User: The target is the putative N-acetyltransferase YycN: MMLSMKEAMRQELVRLRLMTEAEYAEYEPYVIADYAQRNVAAGTFTQGEAMERARTDFAKLLPQGASTADNYLHAVEDPSGERVGNLWYAIRRSAGNTTAFILNMEIFAEHQGRGFGRGLLHACAQDAAGHGARAVEIQILGSEDEKRSLFRSVGMLEKRIVMTWNLKDSGEVEGER

The starting antibody Fv, numbered sequentially along each chain, is: VH: EVKLVESEGGLVQPGSSMKFSCTASGFSIIHYIMAWVRQVPGKGLEWVANIAAFVDKTDYLDSLKSRFIISRDNAKNILYLQMSSLKSEDTATYYCARVRSSGLMAYWGQGTTLTVSS VL: DIVMTQSQKFMSTSVGDRVSVTCKASQNVGNTVAWYQQKPGQSPKALIYSASTRVSGVPDRFTGSGSGTDFTLTINNVQSEDLAYFCQQYVNNKATFGGGTKLEIK

Every structure and outcome here is a computed prediction, with no binding measurement behind it.

Does VH Arg98 to Asn leave binding intact?

Reply: No, it severely impairs predicted binding. In the starting design, this CDR-H3 arginine forms a salt bridge with target Glu82. With asparagine, no reliable binding pose emerges, plausibly because a short, neutral side chain cannot replace that charge pair.

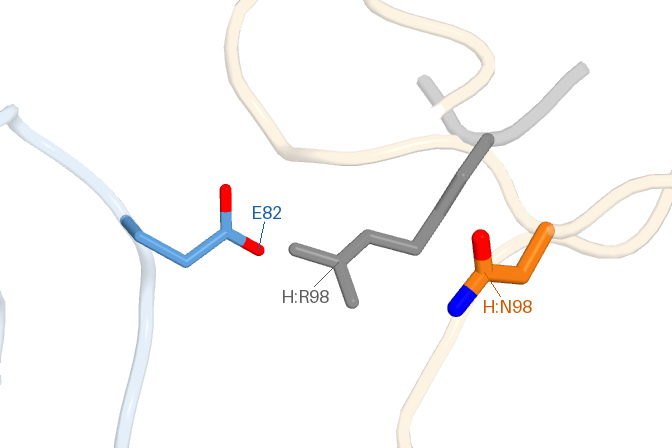
VH Arg98 to Asn beside target Glu82, with the old side chain gray, the new one orange and the target blue. Dashes in these pictures mark polar contacts in a single prediction; a bond that most other predictions lack is treated as absent in the text.

User: Tell me what VL Asn93 to Arg does to affinity for the target.

Reply: It raises predicted affinity. The CDR-L3 asparagine has no consistent target contact, whereas arginine forms a salt bridge with Glu26 on a target helix. Its length and positive charge appear to bring that acid within reach. This design becomes the running best.

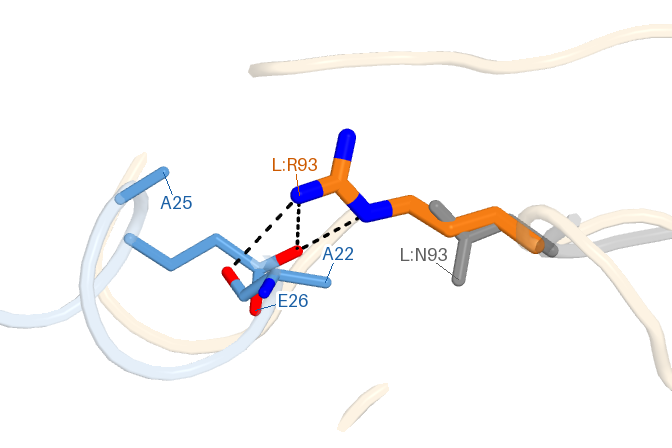
VL Asn93 to Arg, with target Ala22, Ala25 and Glu26.

User: Categorise VH Arg98 to Val: affinity-enhancing, affinity-reducing or affinity-neutral.

Reply: Strongly affinity-reducing, by prediction. Valine cannot form the salt bridge to target Glu82, and the antibody's placement becomes uncertain. With both a polar and a hydrophobic replacement faring badly, arginine's charge and reach probably matter here.

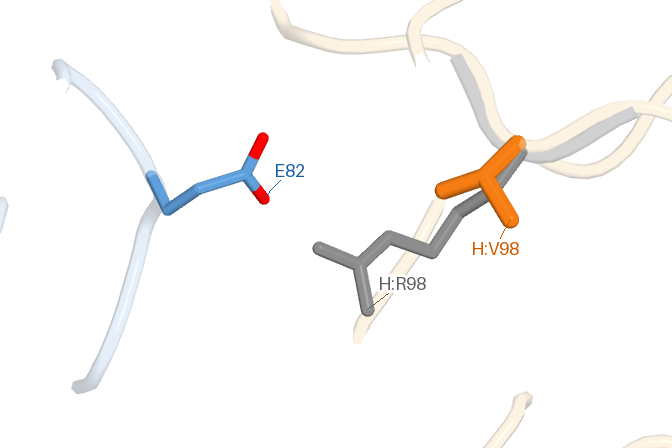
VH Arg98 to Val, overlaid on the earlier design's pose beside target Glu82.

User: Does VH Val55 to Thr weaken the interaction with the target?

Reply: Yes, it weakens the modelled interaction. This CDR-H2 valine rests against target Glu26 and Pro29, and so does threonine, so the contacts alone do not explain the loss. A hydroxyl may suit the nonpolar proline ring less well than the methyl it replaces.

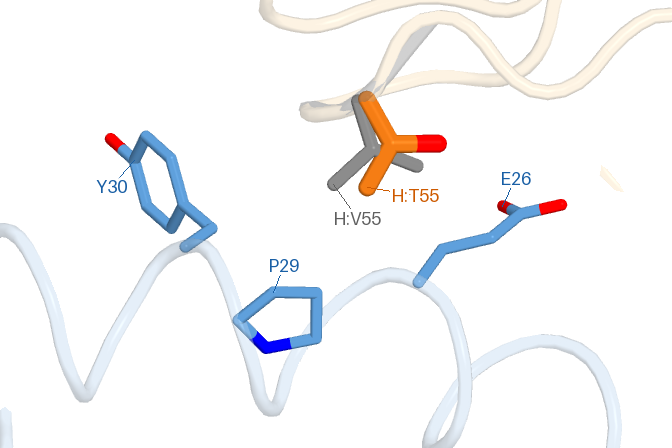
VH Val55 to Thr, with target Glu26, Pro29 and Tyr30.

User: Does VH Ser101 to Arg leave binding intact?

Reply: No, predicted binding falls sharply. The CDR-H3 serine hydrogen-bonds to target Arg17, and the edited antibody has no dependable pose. A long, positive side chain likely crowds this spot and repels the target's arginine.

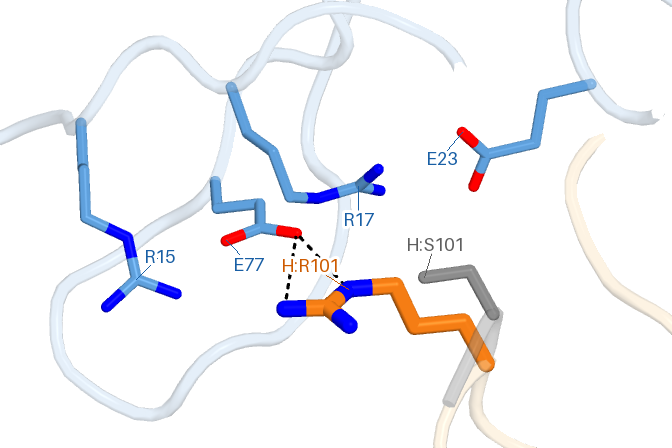
VH Ser101 to Arg, with target Arg15, Arg17, Glu23 and Glu77.

User: What does VH Tyr32 to Arg do to affinity?

Reply: It greatly lowers computed affinity. The CDR-H1 tyrosine hydrogen-bonds to target His111 and the backbone of target Arg83. With arginine, the complex cannot be modelled with confidence, perhaps because its broad, charged tip fits poorly between those partners.

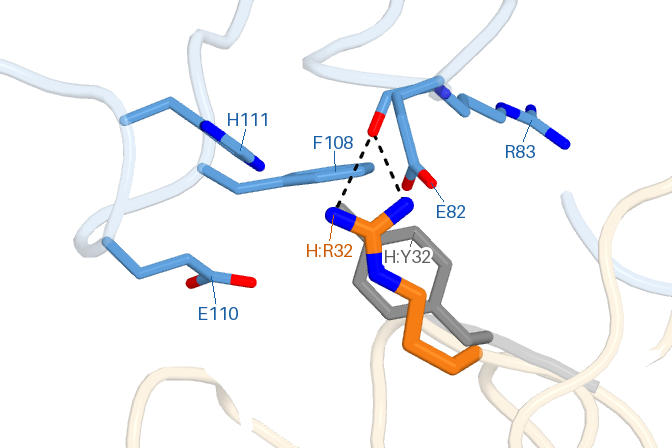
VH Tyr32 to Arg, with target Glu82, Arg83, Phe108 and His111.

User: Is VH Val55 to Tyr affinity-enhancing, affinity-reducing or affinity-neutral?

Reply: It is predicted to be strongly affinity-reducing. Valine fits against target Glu26 and Pro29, while tyrosine leaves the binding mode unresolved. The ring may be too large. Together with the threonine result, this suggests a preference for a compact, nonpolar side chain.

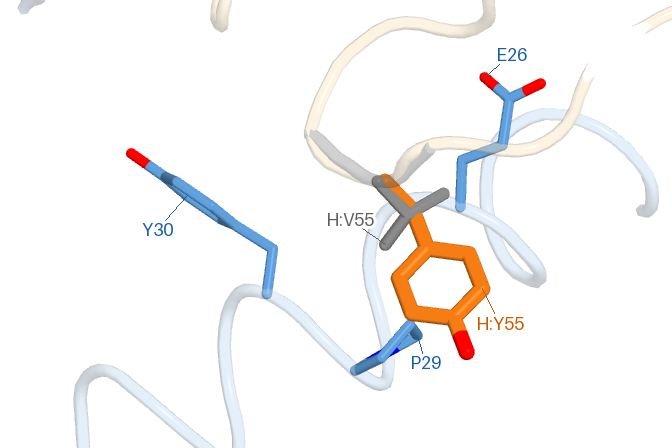
VH Val55 to Tyr, with target Glu26, Pro29 and Tyr30.

User: Does VH Ser28 to Tyr weaken the interaction?

Reply: No, the predicted interaction tightens. This CDR-H1 position hydrogen-bonds to target Glu110 through its backbone. Tyrosine keeps that bond and also lies against target Ala109 and Glu110, so the gain probably comes from covering more of that loop. The edit joins VL Arg93 in the running best.

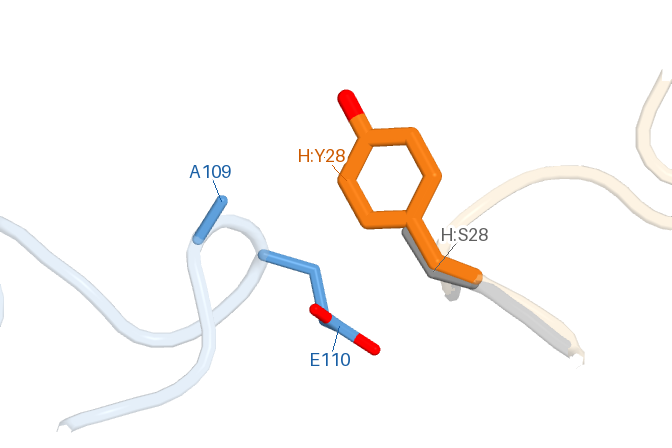
VH Ser28 to Tyr, with target Ala109 and Glu110.

User: Does VH Phe27 to Arg leave binding intact?

Reply: No, it badly impairs modelled binding. The CDR-H1 phenylalanine packs against target Glu110. Arginine makes no lasting target contact despite that nearby acid, and VH Arg100 also stops packing against target Glu82. The ring may help hold the binding loops in shape.

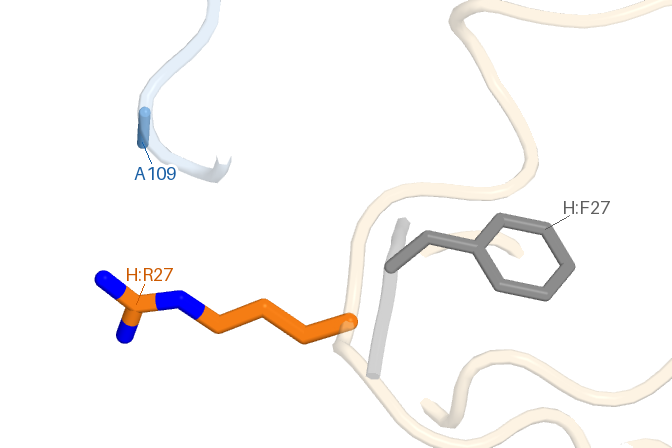
VH Phe27 to Arg near target Ala109, with the earlier binder overlaid on the new pose.

User: Tell me what VH Phe54 to Tyr does to affinity.

Reply: It lowers predicted affinity. The CDR-H2 phenylalanine nestles among target Glu26, Tyr30, Arg83 and Phe108. Tyrosine keeps the first two, trading the others for packing against target Tyr27 and a hydrogen bond to target Asn86.

Other contacts shift too. VH Tyr28 leaves target Ala109, and VH His31 loses its hydrogen bond to target Glu110, while new packing appears at target Tyr30, Ser80 and Glu82. Accommodating the hydroxyl seems to cost more than the new contacts return.

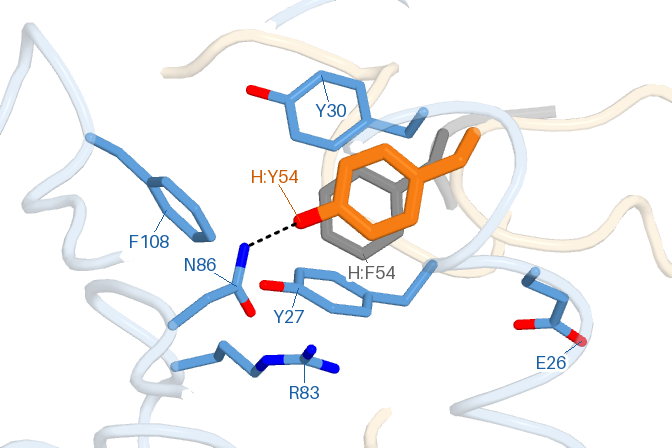
VH Phe54 to Tyr, with target Glu26, Tyr27, Tyr30, Arg83, Asn86 and Phe108.

User: Categorise VH His31 to Asn: enhancing, reducing or neutral for affinity.

Reply: Strongly affinity-reducing in the prediction. The CDR-H1 histidine sits against target Phe108 and hydrogen-bonds to target Glu110, whereas asparagine yields no trustworthy pose. It can form hydrogen bonds too, but probably lacks the reach and ring surface to serve both partners.

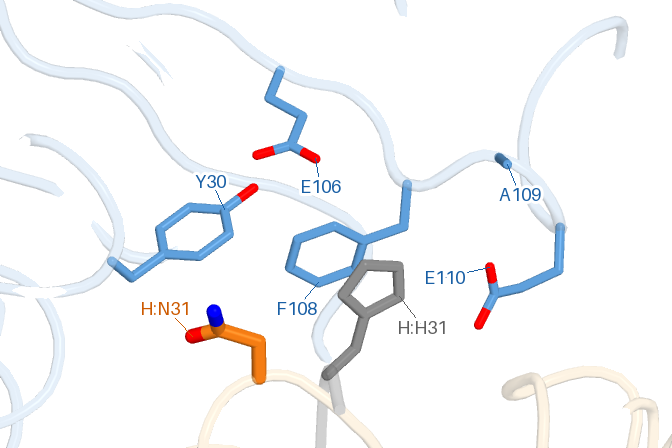
VH His31 to Asn, with target Tyr30, Phe108 and Glu110.

User: Does VL Tyr49 to Ile weaken the interaction?

Reply: No, the modelled interaction is essentially unaffected. This framework tyrosine only grazes target Ser80, so there seems little to lose. Isoleucine makes no consistent contact, while VH His31 gains packing against target Glu110. The running best keeps tyrosine.

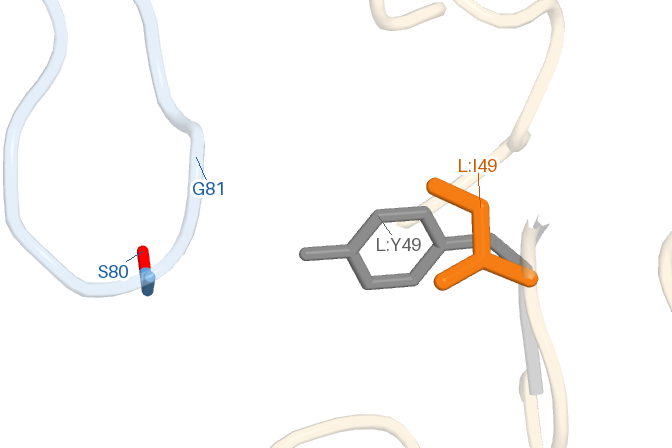
VL Tyr49 to Ile, with target Ser80 and Gly81.

User: Does VH Ala52 to Arg leave binding intact?

Reply: No, it impairs predicted binding. Both residues at this CDR-H2 position pack against target Glu26, but arginine forms no salt bridge with it. Meanwhile, VH Arg100 loses its packing against target Glu82. The edit apparently disturbs the fit without earning a charge pair.

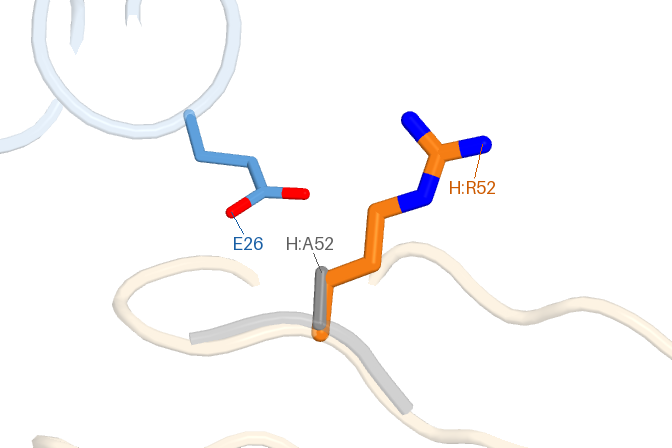
VH Ala52 to Arg, with target Glu26.

User: What does VH Tyr107 to Trp do to affinity?

Reply: It leaves computed affinity about the same. Either ring at this CDR-H3 position merely brushes target Glu82, so the extra surface appears to go unused. The edit is not carried forward.

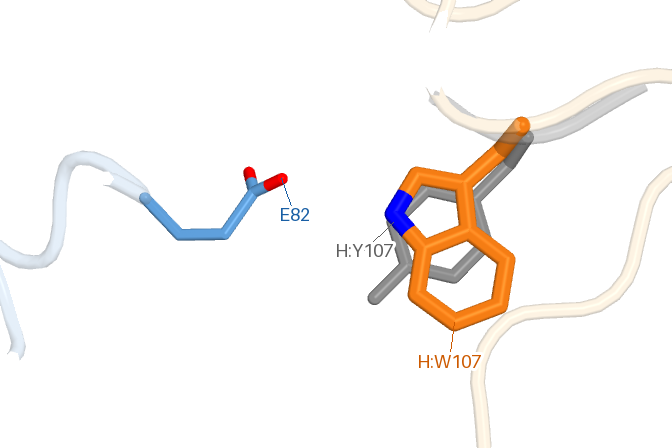
VH Tyr107 to Trp, with target Glu82.

User: Is VH Tyr32 to Lys affinity-enhancing, affinity-reducing or affinity-neutral?

Reply: Affinity-neutral, by prediction. Lysine keeps the hydrogen bond to the backbone of target Arg83, gives up tyrosine's contacts with target Phe108 and His111, and forms a salt bridge with target Glu82. Elsewhere, VH Arg100 and VL Tyr49 gain contacts with target Ser80, while VH Tyr28 loses target Ala109.

These changes seem to cancel, and the running best retains tyrosine. Since arginine fares far worse here with the same charge, side-chain shape probably matters.

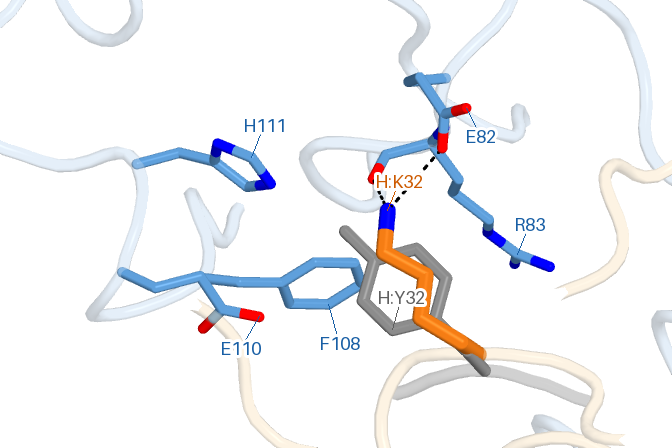
VH Tyr32 to Lys, with target Glu82, Arg83, Phe108 and His111.

User: Does VH Phe54 to Leu weaken the interaction?

Reply: Yes, it weakens the predicted interaction. Leucine retains target Tyr30 but loses target Glu26, Arg83 and Phe108. Hydrophobicity alone seems insufficient, as spanning these residues probably takes a broad, flat ring.

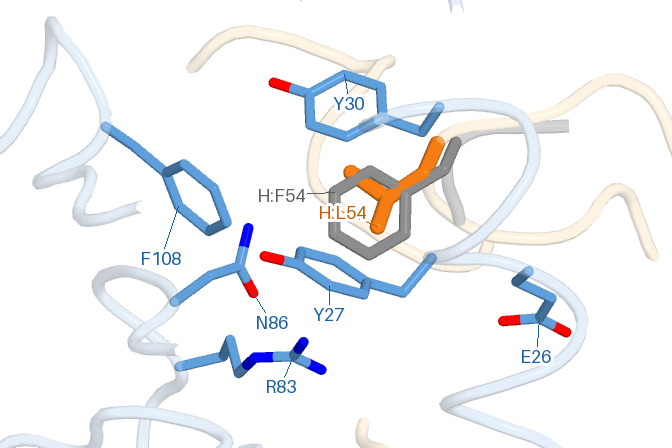
VH Phe54 to Leu, with target Glu26, Tyr30, Arg83 and Phe108.

User: Does VH Ala52 to Phe leave binding intact?

Reply: Yes, and predicted binding improves. Phenylalanine packs against target Glu26 as alanine does, and nearby VH Lys57 now gains both packing and a salt bridge with that glutamate. The ring may help position the pair, which arginine's bulk does not achieve. This design becomes the running best.

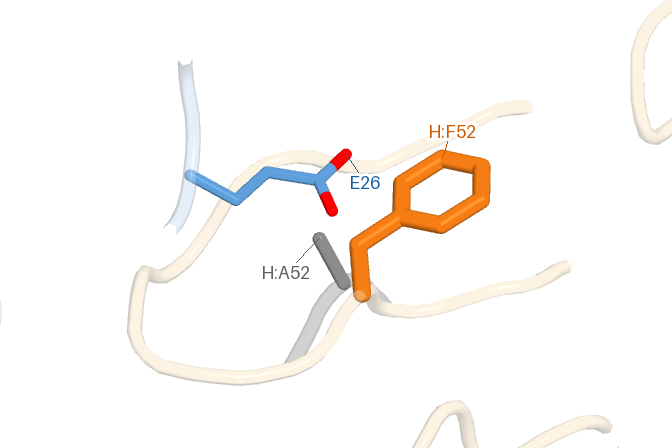
VH Ala52 to Phe, with target Glu26.

User: Which design is best overall?

Reply: The one combining VL Asn93 to Arg, VH Ser28 to Tyr and VH Ala52 to Phe. It is predicted to bind far better than the start, with a confidently modelled interface.

Its sequence is: VH: EVKLVESEGGLVQPGSSMKFSCTASGFYIIHYIMAWVRQVPGKGLEWVANIFAFVDKTDYLDSLKSRFIISRDNAKNILYLQMSSLKSEDTATYYCARVRSSGLMAYWGQGTTLTVSS VL: DIVMTQSQKFMSTSVGDRVSVTCKASQNVGNTVAWYQQKPGQSPKALIYSASTRVSGVPDRFTGSGSGTDFTLTINNVQSEDLAYFCQQYVNRKATFGGGTKLEIK

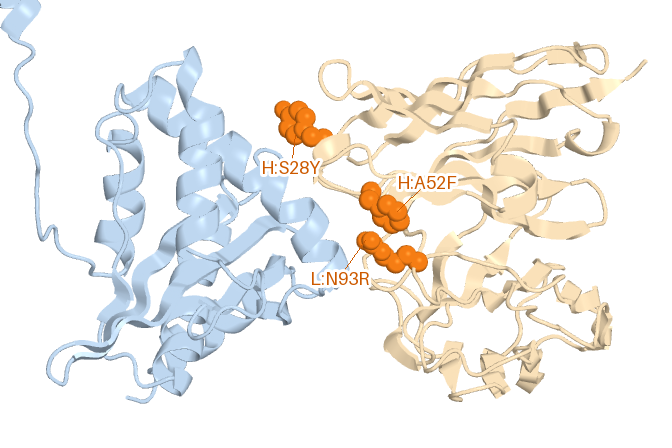
The whole final complex, with the target pale blue, the binder pale orange and the side chains that differ from the start as orange spheres.

User: What does this target want from a binder?

Reply: The predictions favor long, positive side chains placed to pair with two target acids: VH Arg98 and Arg100 with Glu82, and VL Arg93 and VH Lys57 with Glu26. Along the target helix bearing Glu26, they favor nonpolar packing from phenylalanines at VH 52 and 54 and a compact valine at VH 55.

Against the target loop from Phe108 to His111, they favor rings: VH Phe27, Tyr28, His31 and Tyr32, with lysine tolerated at VH 32. Beside target Arg17, they favor the small, hydrogen-bonding VH Ser101. The edits at the peripheral VL 49 and VH 107 make little difference.

They argue against removing VH Arg98, shortening VH His31, swapping VH Phe54 for tyrosine or leucine, or adding polarity or bulk at VH 55. They also discourage adding arginine merely because the target surface is rich in acids: at VH 27, 32, 52 and 101, it lowers predicted affinity.